The target was a nuclear transport factor 2 family protein from Pseudomonadota.

Target sequence: MCKNFVRDWLGTYSTGDLDGCMASYADDAVFEDPIFGERVEGKDAIRKAFSGFFFSGVTKLRFLDWDGGPDGGAVQWEWTAKWGPDRTFLGFDASNKTFTVRGTTVLKLRAGKIVHQTDYWDARNALSQIGAI

Starting minibinder sequence: GLQIMELVIKILQAEVAKKNGVITEKELDAVQRKISRDNKDKFKALSDEELRKYLKLQKDLPIEVVANGGKLSAETIQEKVEAAKS

Backbone model:
């Protein structure tokens, strides 16, 4: 069912399985992150964006709930990110810090593939937890 | 505000320096971390909307520097800064 697909897809972020993650996307998928006003079009462009951000070795996502069906829905998750020394997050000093924040991803699905993804999360809370603000 | 514009200009100068081989990626990261530490109160004072605009600008600057061959016009810098303020 789509709940298992969503849980497995989300799990690839935590295991660092970029190839497994990208297998869930349609070739013409779109990724949006309103925090940055970001819109990334196409599976190859999404892969590049994800490799530099979510799959850089610090992301652990905990599945909380899925409210949706075969055409899409919203998944709730908890993001824990932990850094060692001399590390930067969004241009801020993240050295030796950890944050944990909740977030939601809205998905549109077609034929078992992601065609649209929008991520919502609390960037101010994350930055506050690492002492950047 | 004007304080955020000064920080954006400083970061932009560092990005240009990195693109032109004057500093390394590690040195750029260290500059960004120092700006972060030295200006925590300024960042804390930003509204949610101002912070969001700053984060977007931070993400866009390296792309703009590469797209312009390591050079950005004063007009382009001004446009980016004004967009972050509105």
């Amino acid at each position: 069912m789509c709940k298992n697909f969503v849980r497995d897809w989300l799990g690839t972020y935590s295991t660092g399985d970029l190839d497994g993650c990208m297998a869930s996307y349609a070739d013409d998928a779109v990724f949006e992150d309103p925090i940055f006003g970001e819109r990334v079009e196409g599976k190859d462009a999404i892969r590049k964006a994800f490799s530099g951000f979510f799959f850089s070795g610090v992301t652990k996502l905990r599945f909380l709930d899925w409210d949706g069906g075969p055409d899409g829905g919203a998944v709730q998750w908890e993001w824990t990110a932990k850094w060692g020394p001399d590390r930067t997050f969004l241009g801020f000093d993240a050295s030796n810090k950890t944050f944990t924040v909740r977030g939601t991803t809205v998905l549109k699905l077609r034929a078992g593939k992601i065609v649209h993804q929008t991520d919502y999360w609390d960037a101010r809370n994350a930055l506050s937890q690492i002492g950047a603000i | 505000g004007l304080q955020i514009m000064e920080l954006v200009i400083k970061i932009l100068q560092a990005e240009v320096a990195k693109k032109n081989g004057v500093i390394t990626e590690k040195e750029l990261d260290a500059v960004q971390r120092k700006i972060s530490r030295d200006n925590k109160d300024k960042f804390k004072a930003l509204s949610d909307e101002e912070l969001r605009k700053y984060l977007k600008l931070q993400k866009d600057l390296p792309i703009e520097v590469v797209a312009n061959g390591g050079k950005l016009s004063a007009e382009t810098i001004q446009e980016k800064v004004e967009a972050a303020k509105s």

Every structure and ranking here reflects how a prediction model saw the interface, and none was measured in a laboratory.

## Mutant 1: K44Q

The binder mutation K44Q, in helix 2, ranked lower than the starting design and was dropped. Glutamine lay against target I133 just as lysine had. Contacts shifted in helix 3, where binder R52 lost target I35 and binder L55 lost target F36, but nothing at position 44 itself explained the result.

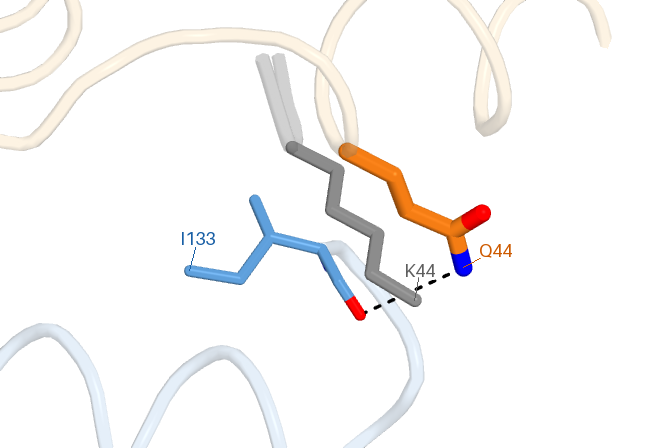
K44Q beside target I133, with the old side chain in gray, the new one in orange and the target in blue. Only one of the repeated predictions is pictured each time, with dashes for its possible hydrogen bonds; the description keeps to bonds found in a majority of the models.

## Mutant 2: F43I

With F43I in helix 2, the binder ranked far higher and became the best design so far. Both side chains rested on target F92. Further along the helix, binder D29 gained a hydrogen bond to target T88, and binder R33 exchanged its contacts with target D86 for a salt bridge to D93 and a backbone hydrogen bond to G91. The helix may have settled differently against this target loop.

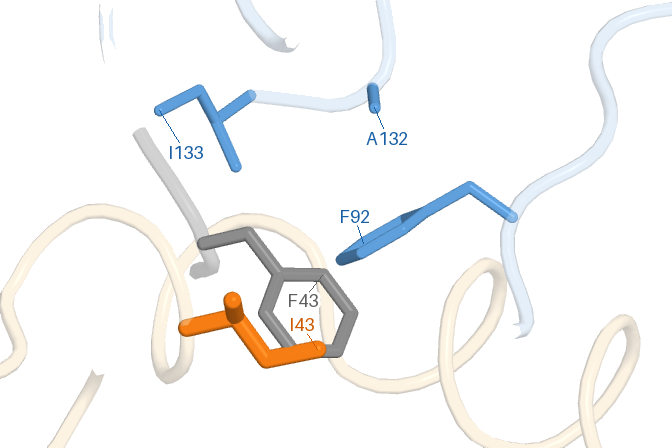
F43I with target F92, A132 and I133.

## Mutant 3: L55Q

L55Q, in helix 3, ranked far lower than the best design so far. The leucine had sat among target F36, L90, F92 and L127, and with glutamine the binder could not be placed reliably. A polar amide probably suited this hydrophobic patch poorly, since it would give up water and find few hydrogen-bond partners in return.

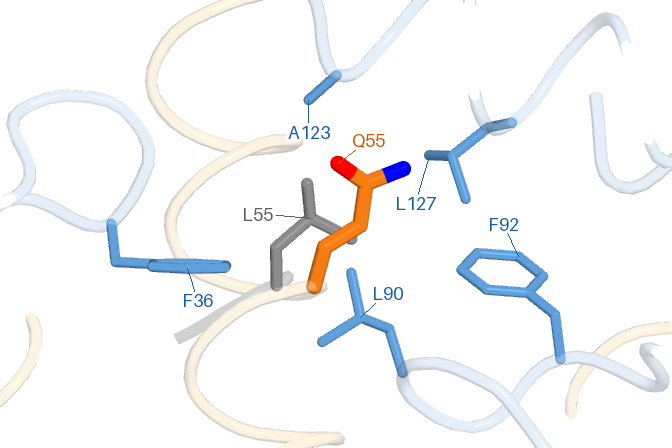
L55Q laid onto the earlier design's pose, among target F36, L90, F92 and L127.

## Mutant 4: D29V, P62G and E79A

Together, D29V, P62G and E79A ranked higher, and all three were carried forward. In helix 2, binder D29 had hydrogen-bonded to target T88. Valine leaned on target R87 instead, while binder Q32 took up a bond to T88. Binder G62 in helix 3 only grazed target G52, and position 79 in helix 4 had no lasting target contact before or after. Removing a proline may have eased strain in helix 3, but no mutation could be credited individually.

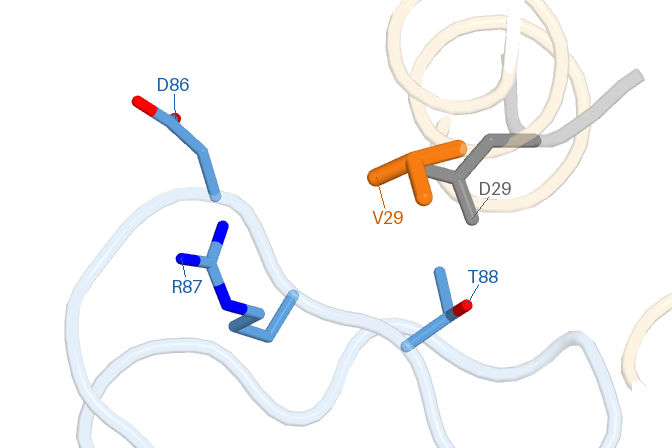
D29V with target D86, R87 and T88.

## Mutant 5: I43F

The reversion I43F ranked higher and became the best design so far. The contact with target F92 persisted, binder S36 and R37 gained packing against target D93, and the backbone of binder L46 bonded to target R124. Isoleucine had been favored earlier, so the preference at position 43 seemed to depend on the rest of the binder.

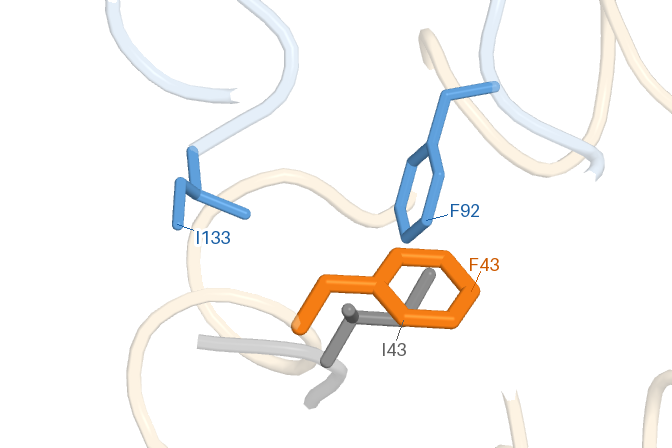
I43F with target F92 and I133.

## Mutant 6: I63K

Introducing I63K into helix 3 made the design rank far lower. Isoleucine had fitted against target K48, A49 and G52, whereas lysine left that helix and only brushed target E38. The likely cost was trading compact hydrophobic packing for a flexible, charged side chain that formed no salt bridge.

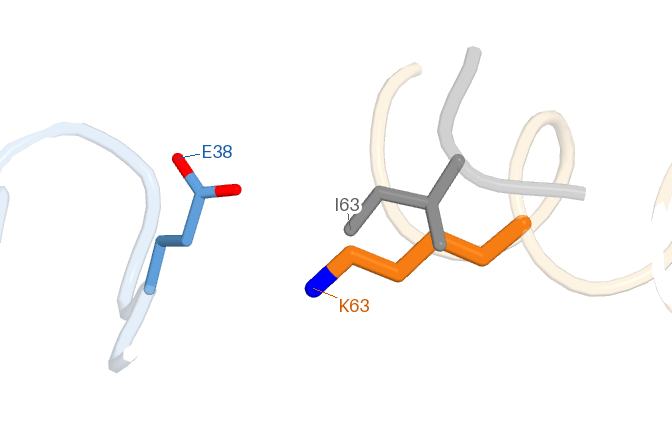
I63K near target E38, with the old binder laid onto the new pose.

## Mutant 7: K56R

K56R, in helix 3, ranked about level with the best design so far and was not kept. Arginine preserved lysine's contact with target F36, reached target E38 and hydrogen-bonded to the backbone of target F36 and G37. These additions brought no evident benefit, perhaps because they merely replaced bonds to water.

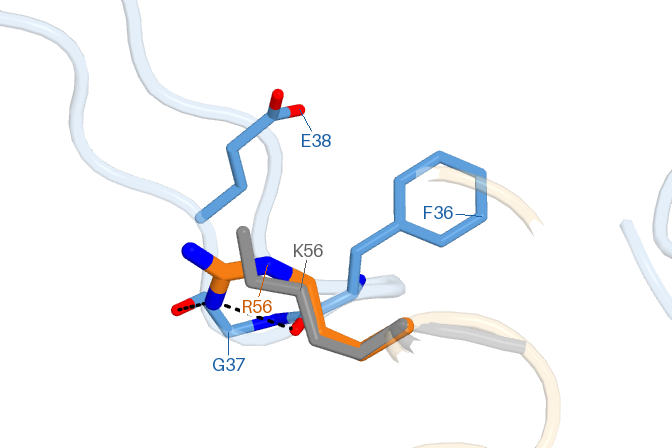
K56R with target F36, G37 and E38.

## Mutant 8: R33W

The helix 2 mutant R33W ranked lower. Arginine had formed salt bridges with target D86 and D93 and a hydrogen bond with target S95. Tryptophan still touched D93 and hydrogen-bonded to it, but a neutral ring could not pair with the charges. This acidic part of the target loop appeared to prefer a positive partner.

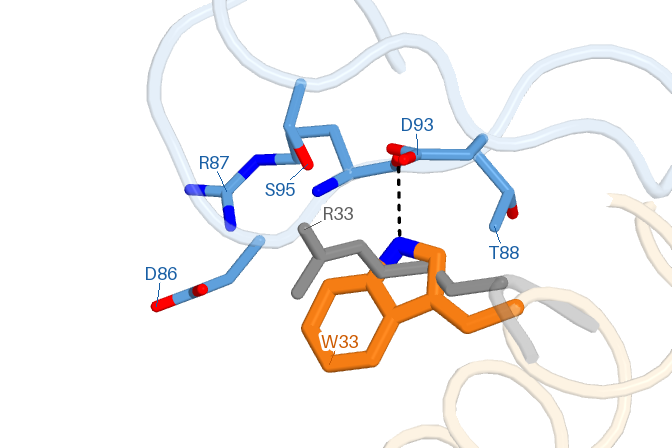
R33W with target D86, D93 and S95.

## Mutant 9: L51G

A far lower ranking followed L51G in helix 3. Leucine had lain against target R124 and L127, and glycine kept no consistent contact with the target. The missing hydrophobic side chain probably mattered, and glycine's flexibility may also have loosened the helix.

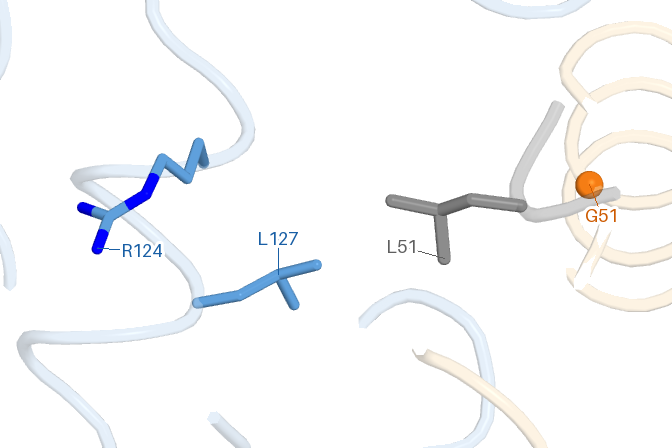
L51G with target R124 and L127.

## Mutant 10: I11S, R52Q and V65L

Combining I11S, R52Q and V65L left the ranking essentially unchanged, and none was retained. Binder positions 11, in helix 1, and 65, in helix 3, had no stable target contact in either form. Binder R52 had rested on target I35 and F36, while glutamine lay against target F36 and G37 and bonded to the backbone of P34. A positive charge at position 52 thus seemed dispensable, at least in this combination.

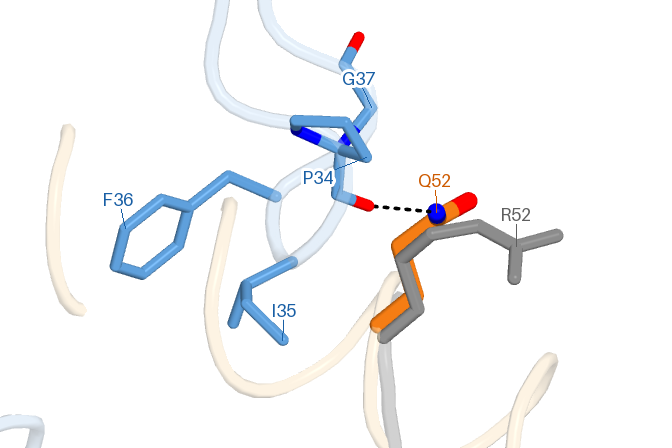
R52Q with target P34, I35, F36 and G37.

## Mutant 11: L46Y, R52I and I63V

The mutant carrying L46Y, R52I and I63V ranked lower. In the binder's loop, positions 46 and 47 lost their backbone hydrogen bonds to target R124, which the tyrosine scarcely reached. Binder I52 kept target F36 but lost I35, and binder V63 met the same target residues as isoleucine had. The loss of the loop's bonds was a plausible cause, though the mutations were not separated.

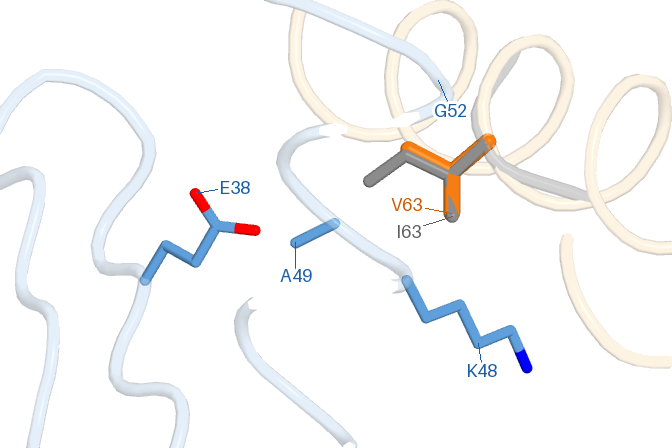
I63V with target E38, K48, A49 and G52.

## Mutant 12: F43Q, R52E and Q58M

With F43Q, R52E and Q58M, the design ranked far lower. The original residues had contacted target F92, I35 and F36, and L90 and G91, respectively, and the mutant yielded no dependable placement. A polar group beside target F92 or a negative charge near target E38 could have been responsible, but there were no new contacts to judge by.

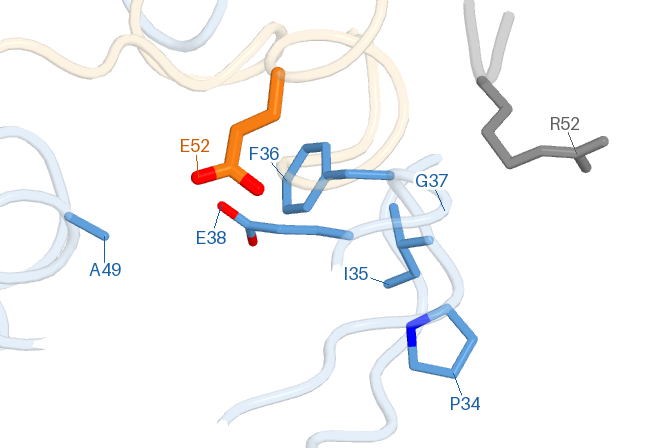
R52E laid onto the earlier design's pose, near target I35, F36 and E38.

## Mutant 13: K44E

K44E, a charge reversal in helix 2, ranked about the same as the best design so far and was not adopted. Glutamate lay against target I133, as lysine and glutamine had. Position 44 apparently did not need a positive charge here, so charge loss was a poor explanation for the earlier K44Q result.

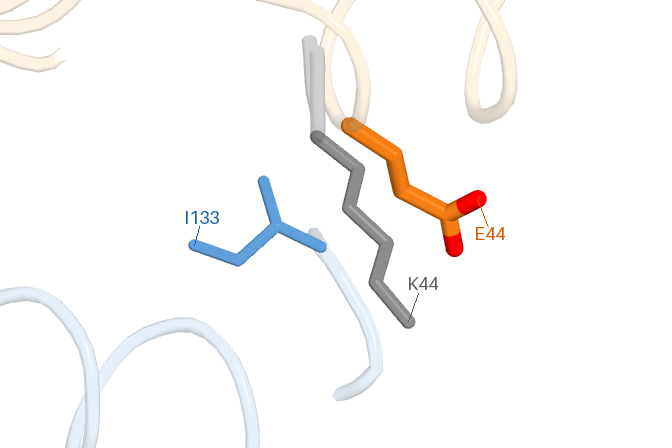
K44E beside target I133.

## Mutant 14: A45S, K56R and G62A

The combination of A45S, K56R and G62A ranked far lower. Binder R56 repeated the contacts it had made as a single mutation, when the ranking held steady. That pointed toward A45S, G62A or an effect of combining the mutations. Yet binder position 45 in helix 2 still had no persistent target contact, and A62 only skimmed target G52, as glycine had. The contacts did not explain so large a drop.

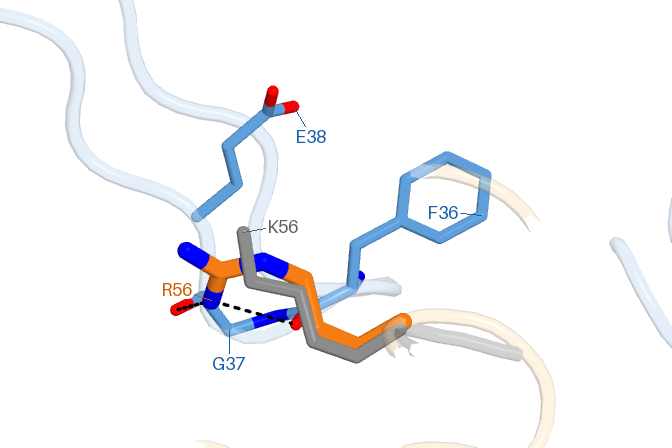
K56R alongside target F36, G37 and E38.

## Mutant 15: S36N, F43L and Y54D

Made together, S36N, F43L and Y54D ranked far lower. All three original residues had touched target F92, from binder helices 2 and 3, and S36 had also bonded to the backbone of target D93. The mutant's position on the target was left uncertain. Disturbing the enclosure around F92, which included putting a charge in place of an aromatic ring, was a likely cause, although no single mutation could be blamed.

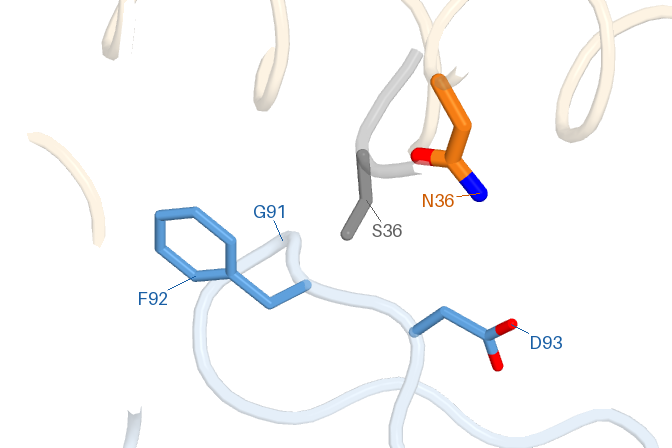
S36N laid onto the earlier design's pose, beside target G91, F92 and D93.

## Mutant 16: Y54W, K56E and V66H

Three helix 3 mutations, Y54W, K56E and V66H, jointly ranked lower. Tryptophan kept target F92 and bonded to the backbone of target L90, while histidine kept target G52 and added hydrogen bonds to target S51. Glutamate largely lost the contact with target F36 and may have been repelled by nearby target E38. Whichever mutation was responsible, the new hydrogen bonds did not compensate.

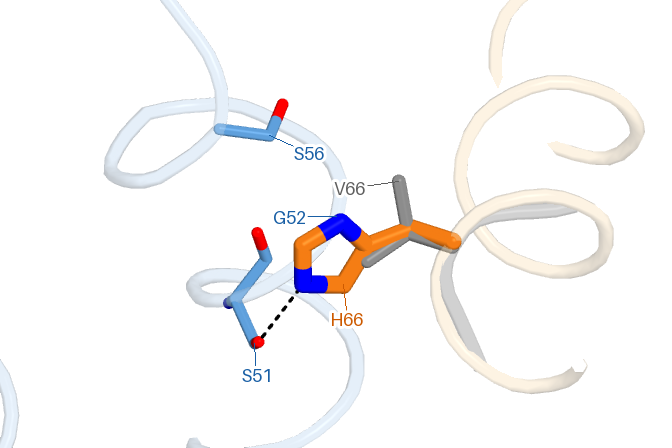
V66H with target S51, G52 and S56.

## Mutant 17: R33Y, K40E and A67E

The design ranked far lower with R33Y, K40E and A67E. Binder R33 had paired with target D86 and D93, K40 had bonded to the backbone of target G131 beside A132 and I133, and A67 had touched target K48. No trustworthy arrangement emerged for the mutant. Its shift toward negative charge may have suited the acidic target loop poorly, but the individual effects were unresolved.

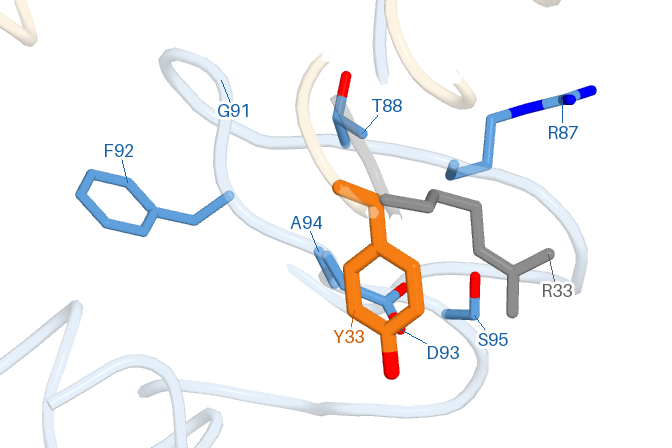
R33Y laid onto the earlier design's pose, near target T88, D93 and S95.

## Mutant 18: L55I

L55I, a swap between isomers in helix 3, ranked far lower. Isoleucine kept target F36 and L90 and picked up I35, but no longer reached F92. Taken with L55Q, this suggested that the site needed leucine's shape as well as its hydrophobicity. Isoleucine branches closer to the backbone, which restricts how it can sit in a helix.

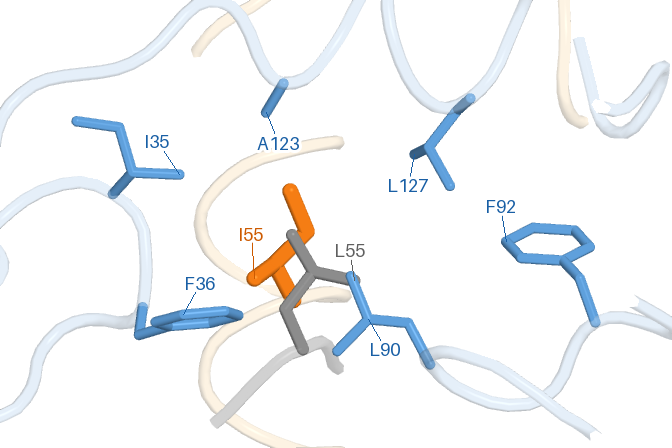
L55I among target I35, F36, L90 and F92.

## Mutant 19: K59A

Shortening a helix 3 side chain through K59A left the design ranked far lower. Lysine had stretched along target F36, F53 and L90 and formed a salt bridge with target E38. Alanine made only glancing contact with target P34 through G37, and the binder shifted position. The lysine probably helped fix the pose through both its hydrocarbon stem and its charged tip.

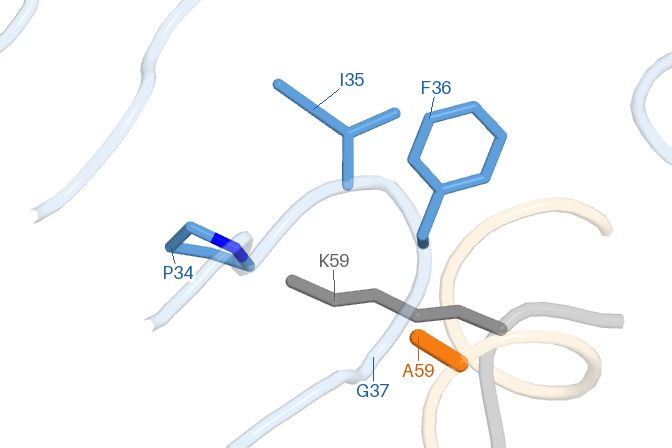
K59A near target P34, I35, F36 and G37, with the old binder laid onto the new pose.

## The final design and what the predictions favored

The best design overall was mutant 5, which ranked far higher than the start and had a confidently predicted interface. Because position 43 had returned to phenylalanine, it differed from the start only by D29V, P62G and E79A.

Final sequence: GLQIMELVIKILQAEVAKKNGVITEKELVAVQRKISRDNKDKFKALSDEELRKYLKLQKDLGIEVVANGGKLSAETIQAKVEAAKS

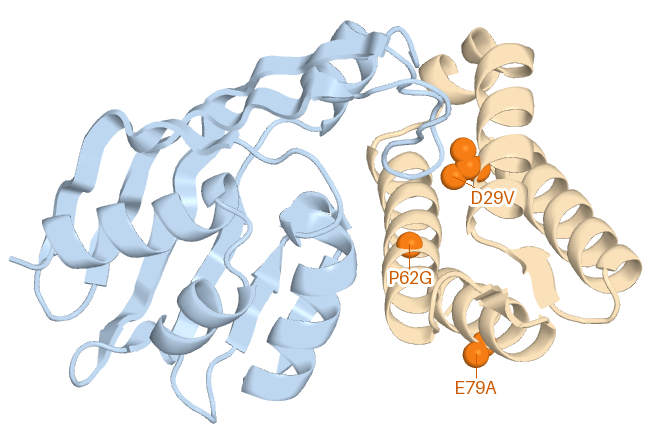
The final complex, with the target in pale blue, the binder in pale orange and the side chains that differ from the start as orange spheres.

The predictions favored a hydrophobic center on binder helix 3: leucine at 55 against target F36, L90 and F92, leucine at 51 against target R124 and L127, and isoleucine at 63 against target K48, A49 and G52. They also favored a long, positive side chain at binder 59, reaching target E38, and arginine at binder 33, facing target D86 and D93. Binder S36, F43 and Y54 surrounded target F92, although the choice between phenylalanine and isoleucine at 43 depended on context.

Binder K44E, K56R and, in combination, R52Q were tolerated without gain, and extra hydrogen bonds did not reliably raise the ranking. By these predictions, the changes to avoid were polar residues at binder 55 or 63, isoleucine at 55, truncation at 51 or 59, and loss of the positive charge at 33. Evidence from combined mutations also argued against disturbing the residues around target F92 or the binder loop that bonded to target R124.